Mutating a minibinder against cytidine deaminase

The target is a bacterial cytidine deaminase.

Target sequence: MSSNGGTTSPGDEDLVRIASLTRQRAYAPYSQYRVGAAIRTRRGKVTAGANVENASYGLTVCAERNAVFQAVNAGEKGFEVIAVVADDLPRPCGACLQVLTEFCEPELRVILASAAGAREVARLADLLPRPFKLEQRD

Starting binder: NAALREMAEEALRNGDDDQFFYAVELLQQNGEIDVADDYLDVYIALRYGGDEEDESIEEMIRRIRHHHQ

Modelled complex:
């Protein structure tokens, strides 16, 4: 691996394949930019999602948010890795990284892959080193 | 594209991930997006759904076939 964010394992290839196939579920009529994501817990459970655009772009929900929201709604915790696949190497925006930080540890591995096979692996903390945080109410 | 659906189903039964992804990829390329999505959901449930799955592979396949007949 040329990335400094970690190494891939055999199960990581399956996760990328799942994200790649999930990408075709995207609703992207305005940009035609389809993104798929798949997130895996430390227990091995996988949840996948794709981007859903809105004509008002501020209402668009990215693939990684859709994947993590589904997982959280299902009661999943303890995420170890997320794969994000697009036509070219995806660059998650700060908002999407902030959402991941809400539910995931700084050590979350983020696999970024293109349809053509380019790969990059980073840790969440390397992509967003100083996320916004609030104390939770007790 | 009945042959591709049977290939995906056989791959699920045999645990042949490479054959499975190959078949589902071709289903998508041929425009059979909805059935490919259903096979992918079965794959995720079987391999990555945790310990709580009660439904057999054959029951899941029958549901897909009924839905897309």
């Amino acid at each position: 691996m040329s990335s400094n964010g970690g190494t891939t394992s055999p199960g990581d290839e399956d996760l990328v394949r799942i994200a790649s196939l999930t990408r075709q579920r995207a609703y992207a009529p305005y940009s035609q930019y389809r993104v798929g994501a798949a997130i895996r817990t430390r227990r091995g459970k996988v949840t996948a999602g794709a981007n859903v655009e809105n004509a008002s772009y501020g209402l668009t929900v990215c693939a990684e948010r859709n994947a993590v929201f589904q997982a959280v709604n299902a009661g999943e915790k303890g995420f170890e890795v997320i794969a994000v696949v697009a036509d070219d190497l995806p660059r998650p925006c700060g908002a999407c990284l902030q959402v991941l930080t809400e539910f995931c540890e700084p050590e979350l591995r983020v696999i970024l892959a293109s349809a053509a096979g380019a790969r990059e692996v980073a840790r969440l903390a390397d992509l967003l080193p100083r996320p916004f945080k609030l104390e939770q109410r007790d | 594209n009945a042959a591709l659906r049977e290939m995906a189903e056989e791959a699920l039964r045999n645990g042949d991930d490479d054959q499975f992804f190959y078949a589902v990829e071709l289903l998508q390329q041929n425009g059979e997006i909805d059935v490919a999505d259903d096979y992918l959901d079965v794959y995720i449930a079987l391999r990555y759904g945790g310990d709580e799955e009660d439904e057999s592979i054959e029951e899941m396949i029958r549901r897909i076939r009924h839905h897309h007949q």

All structures and binding effects described here are computational predictions, not measurements.

The first mutant is F21->L + G49->S. Binder F21, on helix 2, rests against target R17, I18 and L21, while loop residue G49 grazes target K45. The pair comes out far behind the starting design in the prediction. No reliable pose emerges, and the effects of the two mutations cannot be separated. The starting design remains the baseline.

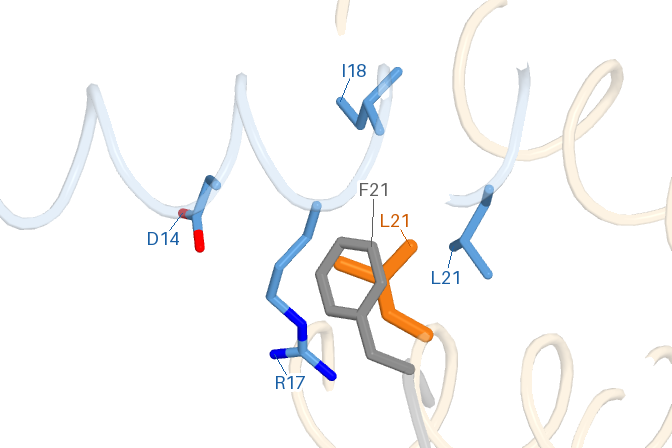
F21->L near target D14, R17, I18 and L21, with the old side chain gray, the new one orange and target residues blue. The close-ups each come from a single predicted structure, whose polar contacts are dashed; the discussion ignores those that don't recur across predictions.

I64->V shortens a helix 4 side chain that has no lasting contact with the target. It is predicted to weaken binding. The binder's placement becomes uncertain, perhaps through altered packing within its own fold, though the contacts offer no explanation.

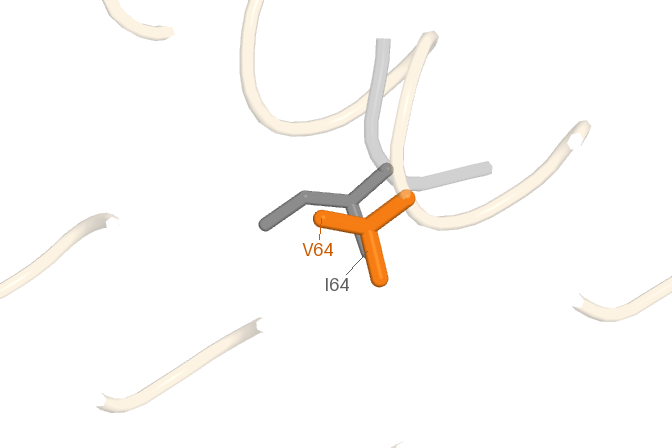
I64->V, with no target residue close enough to draw.

D51->E lengthens an acidic loop residue, also without a steady target partner. The modelled interaction gets weaker. E51 finds no partner either, so the loss is unexplained.

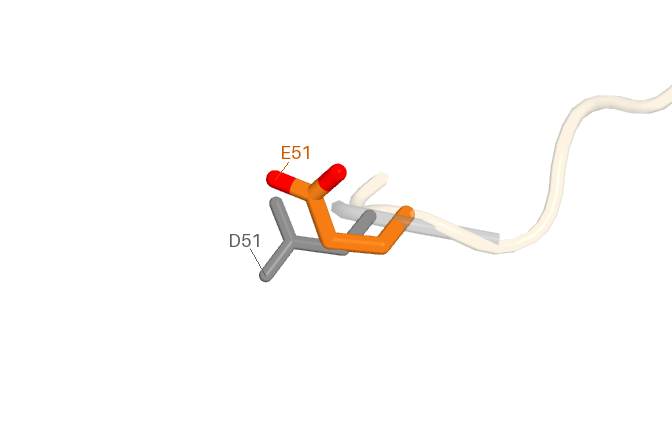
D51->E, with no target residue within drawing range.

Next is D37->G + G49->S. On helix 3, binder D37 lies against target R25, forming a salt bridge and a hydrogen bond from its own backbone; G49 brushes target K45. This mutant comes out ahead in the prediction and becomes the baseline. G37 keeps the backbone bond, S49 still only brushes K45, and binder I33 now meets target Q24. Removing the aspartate side chain may let the helix settle differently, but neither mutation can be credited alone.

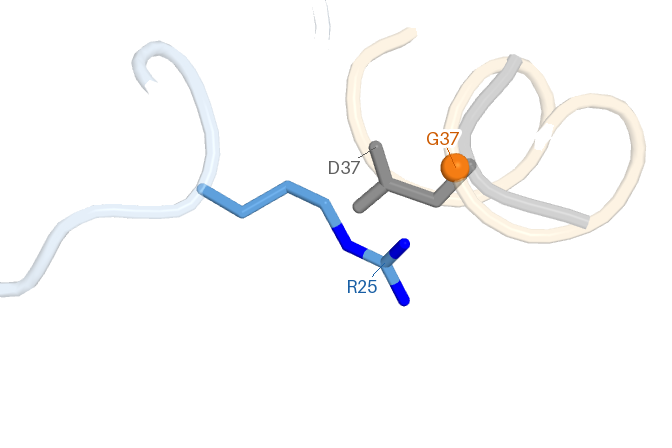
D37->G beside target R25.

D41->P replaces a helix 3 aspartate that forms a salt bridge with target R25. Predicted binding weakens. P41 has no steady contact, and the interface rearranges: binder D38 pairs with R25, E25 replaces D18 as the partner of target R17, F21 reaches target D14, and Y43 leaves target I18. Both the lost charge and proline's tendency to distort helices probably contribute.

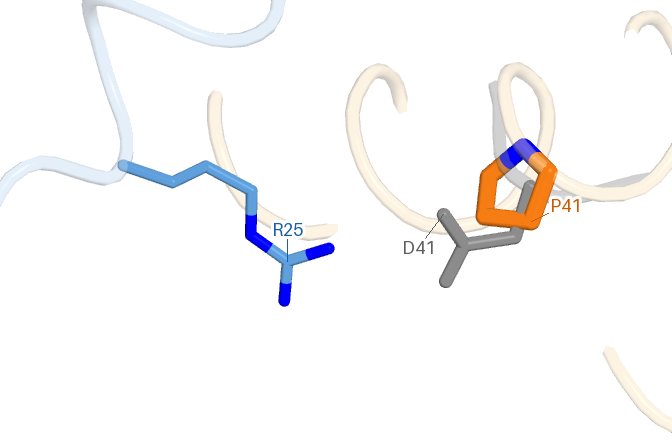
D41->P beside target R25.

G50->P changes a loop glycine that does not steadily touch the target. The modelled interaction gets stronger, and the mutation is carried forward. P50 also stays out of contact. Proline restricts the backbone, so it may hold the loop in a useful shape.

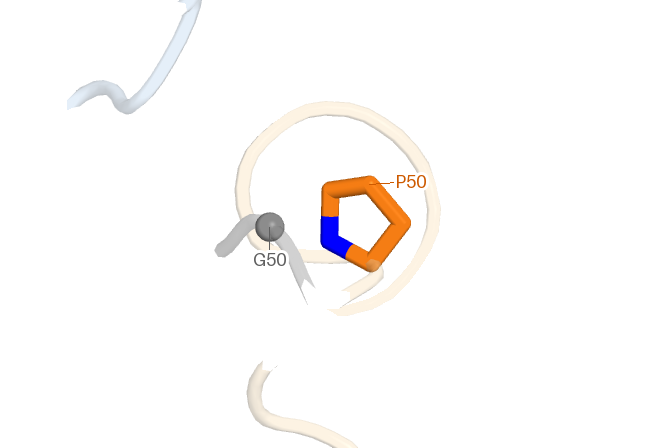
G50->P, with no target residue near enough to show.

Y48->W enlarges a helix 3 ring that hydrogen-bonds to target D14 and lies against target I18 and V46. The prediction is essentially unchanged, so Y48 stays. W48 contacts target R40 and V46 and makes a backbone-to-backbone hydrogen bond with V46. These contacts may compensate for those given up at D14 and I18.

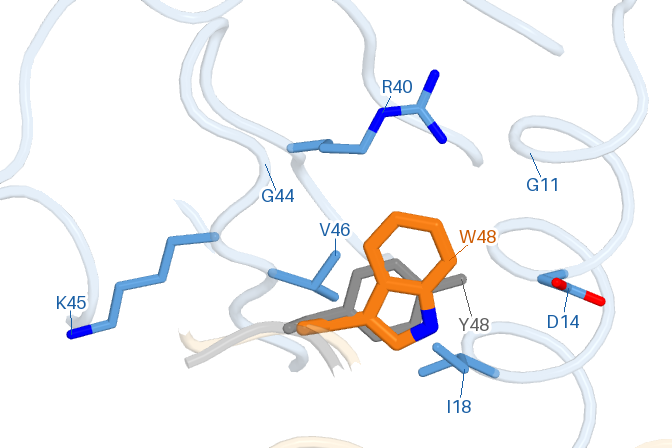
Y48->W among target D14, I18, R40, K45 and V46.

S49->Q extends a loop residue that only skims target K45. The mutant comes out level with the baseline in the prediction and is not kept. Q49 hydrogen-bonds to the backbone of target V46, and binder D51 pairs with K45. Such polar contacts may gain little when they must compete with water.

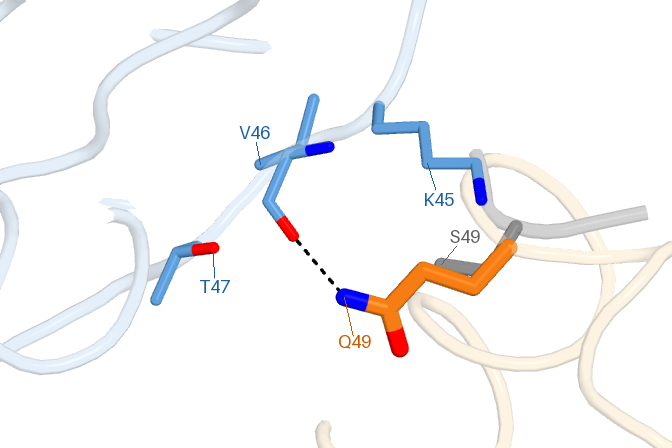
S49->Q near target K45, V46 and T47.

V24->A + G37->D trims a helix 2 valine resting on target L21 and restores aspartate where the binder backbone bonds to target R25. The pair is predicted to weaken binding greatly. It yields no dependable pose. Reduced hydrophobic cover over L21 is a plausible cause, but the returning aspartate may share the blame.

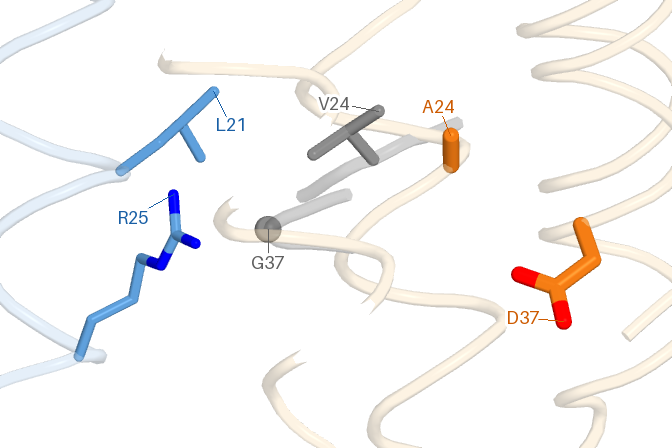
V24->A + G37->D laid onto the baseline pose, with target L21 and R25.

D18->Y puts an aromatic ring in place of a helix 2 aspartate salt-bridged to target R17. The modelled interaction gets much weaker. The binder can no longer be placed with confidence, which could reflect the ring's bulk as well as the missing charge.

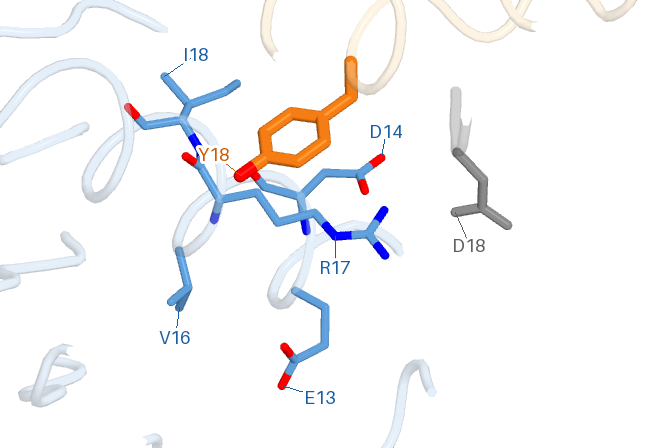
D18->Y laid onto the baseline pose, with target E13, D14, V16, R17 and I18.

Y22->E replaces a helix 2 tyrosine that has no persistent target contact. It is predicted to strengthen binding and joins the baseline. E22 makes no steady contact itself, but binder Y48 now touches target K45 and binder E52 pairs with target R43. The benefit appears indirect, possibly a small shift in pose or a better charge match to the target's basic residues.

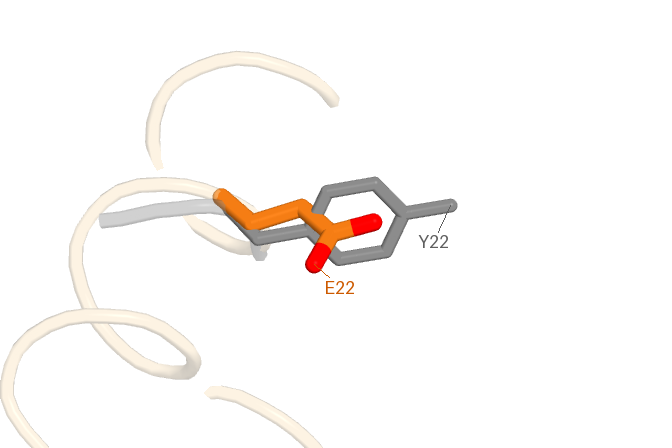
Y22->E, with no target residue close enough to appear.

In F21->Y + D41->Y, the old phenylalanine covers target R17, I18 and L21, and the old aspartate pairs with target R25. The mutant falls behind in the prediction. Y21 touches and hydrogen-bonds to target D14, retaining R17 and L21 but leaving I18. Y41 has no steady partner, and binder G37 loses its bond to R25, although D34 gains a salt bridge there. As with D41->P, another acid may be a poor substitute for D41, but Y21 could also contribute.

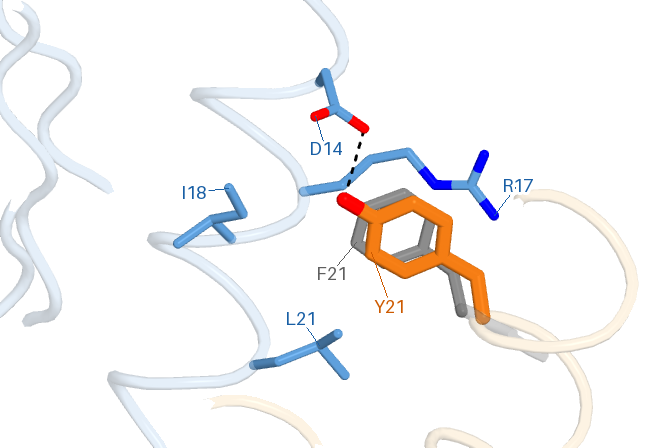
F21->Y with target D14, R17, I18 and L21.

F21->I swaps the same ring, lying on target R17, I18 and L21, for a branched aliphatic side chain. Predicted binding holds about steady, and the baseline is unchanged. I21 keeps R17 and L21 but not I18. Binder Y43 now leans on target D14, binder D17 no longer sits close to that like charge, and Q28 loses its packing against target L21. The aromatic ring seems dispensable in this background.

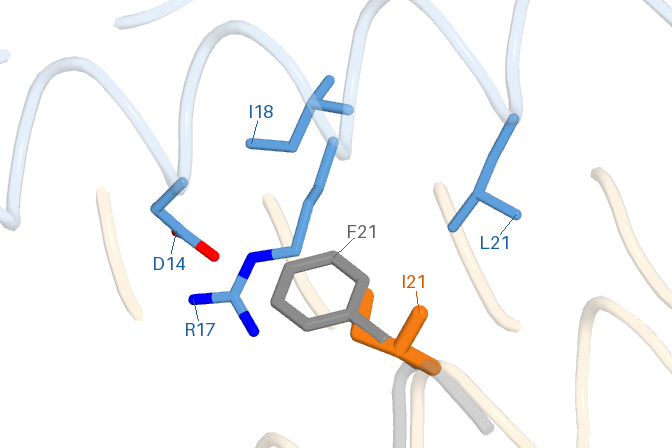
F21->I with target D14, R17, I18 and L21.

E25->F + R47->F replaces two charged binder residues: E25 on helix 2 lies against target L21, and R47 on helix 3 just reaches target D14. The prediction puts this mutant far behind. With no trustworthy pose, the cause is unclear, though either ring may be ill-suited to the charged rim of the site.

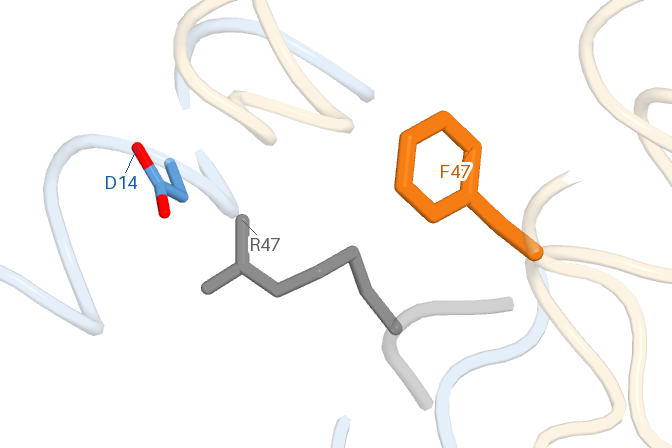
R47->F laid onto the baseline pose, beside target D14.

D17->N + F21->L neutralizes a helix 2 aspartate close to the like-charged target D14 and shrinks the side chain covering target R17, I18 and L21. The modelled interaction gets stronger, and both mutations are kept. N17 has no steady contact, while binder L21 touches target R17 and L21. Binder L40 gains target T22, and Y43 and R47 settle against D14. Salt bridges from binder D18 to target R17 and from E52 to target R43 disappear, as does E52's close approach to target E76. Relief of charge repulsion is a plausible reason, although neither mutation is isolated. Leucine also appeared in the first mutant, so its effect may depend on the surrounding sequence.

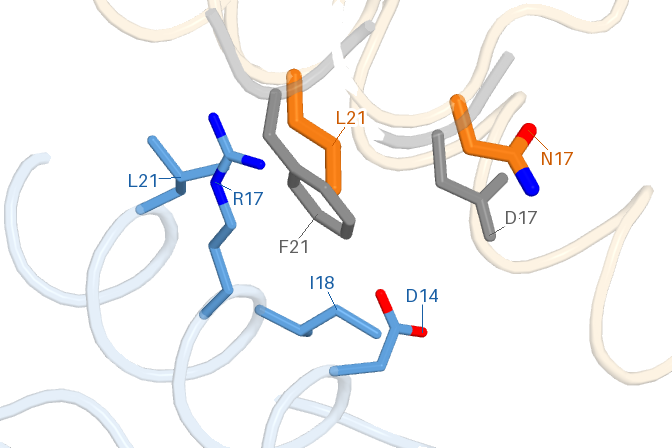
D17->N + F21->L with target D14, R17, I18 and L21.

Q28->L replaces a helix 2 glutamine that touches target L21 and Q24 and hydrogen-bonds to the backbone of that leucine. It is predicted to weaken binding sharply. No reliable pose remains. A leucine side chain cannot make the hydrogen bond, which probably helps position the helix.

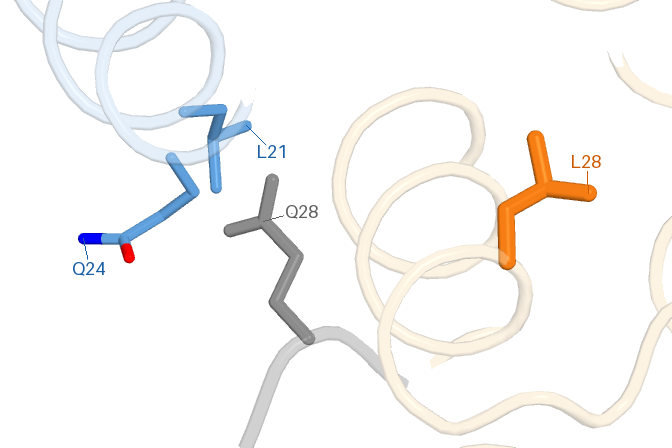
Q28->L laid onto the baseline pose, with target L21 and Q24.

The best design carries D17->N + F21->L + Y22->E + D37->G + G49->S + G50->P. It comes out far ahead of the start in the prediction, with a confidently modelled interface.

Final binder: NAALREMAEEALRNGDNDQFLEAVELLQQNGEIDVAGDYLDVYIALRYSPDEEDESIEEMIRRIRHHHQ

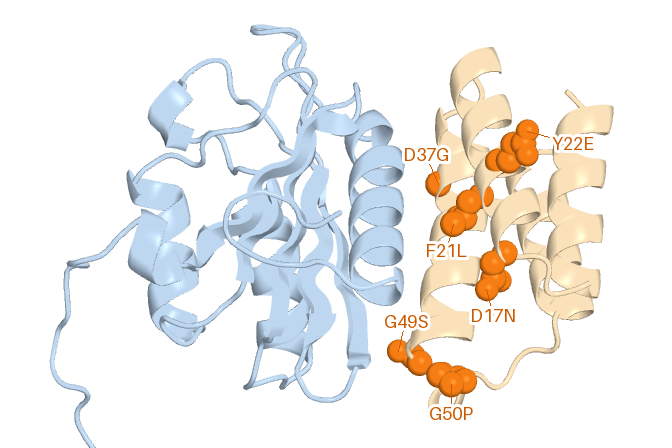
The final complex, with the target pale blue, the binder pale orange and side chains that differ from the start as orange spheres.

The predictions favor a binder that covers target I18, L21 and V46 with nonpolar surface. Here binder L21, V24 and L40 gather around target L21, joined by E25, while Y43, I44 and Y48 cover the I18 and V46 side. Binder position 21 accepts aromatic or aliphatic side chains depending on context, and position 48 accepts tyrosine or tryptophan.

Around that patch, the predictions favor specific polar partners: glutamine at 28 for the backbone of target L21, aspartate at 41 and the G37 backbone for target R25, and Y43, R47 and Y48 for target D14, with a neutral residue at binder position 17. They also favor P50 and E22, which make no steady target contact. They disfavor leucine at 28, proline at helical position 41 and tyrosine at 18, and, on the less certain evidence of paired mutations, trimming V24 or placing phenylalanines at 25 and 47. Even conservative changes outside the contact surface, such as I64->V and D51->E, can weaken predicted binding.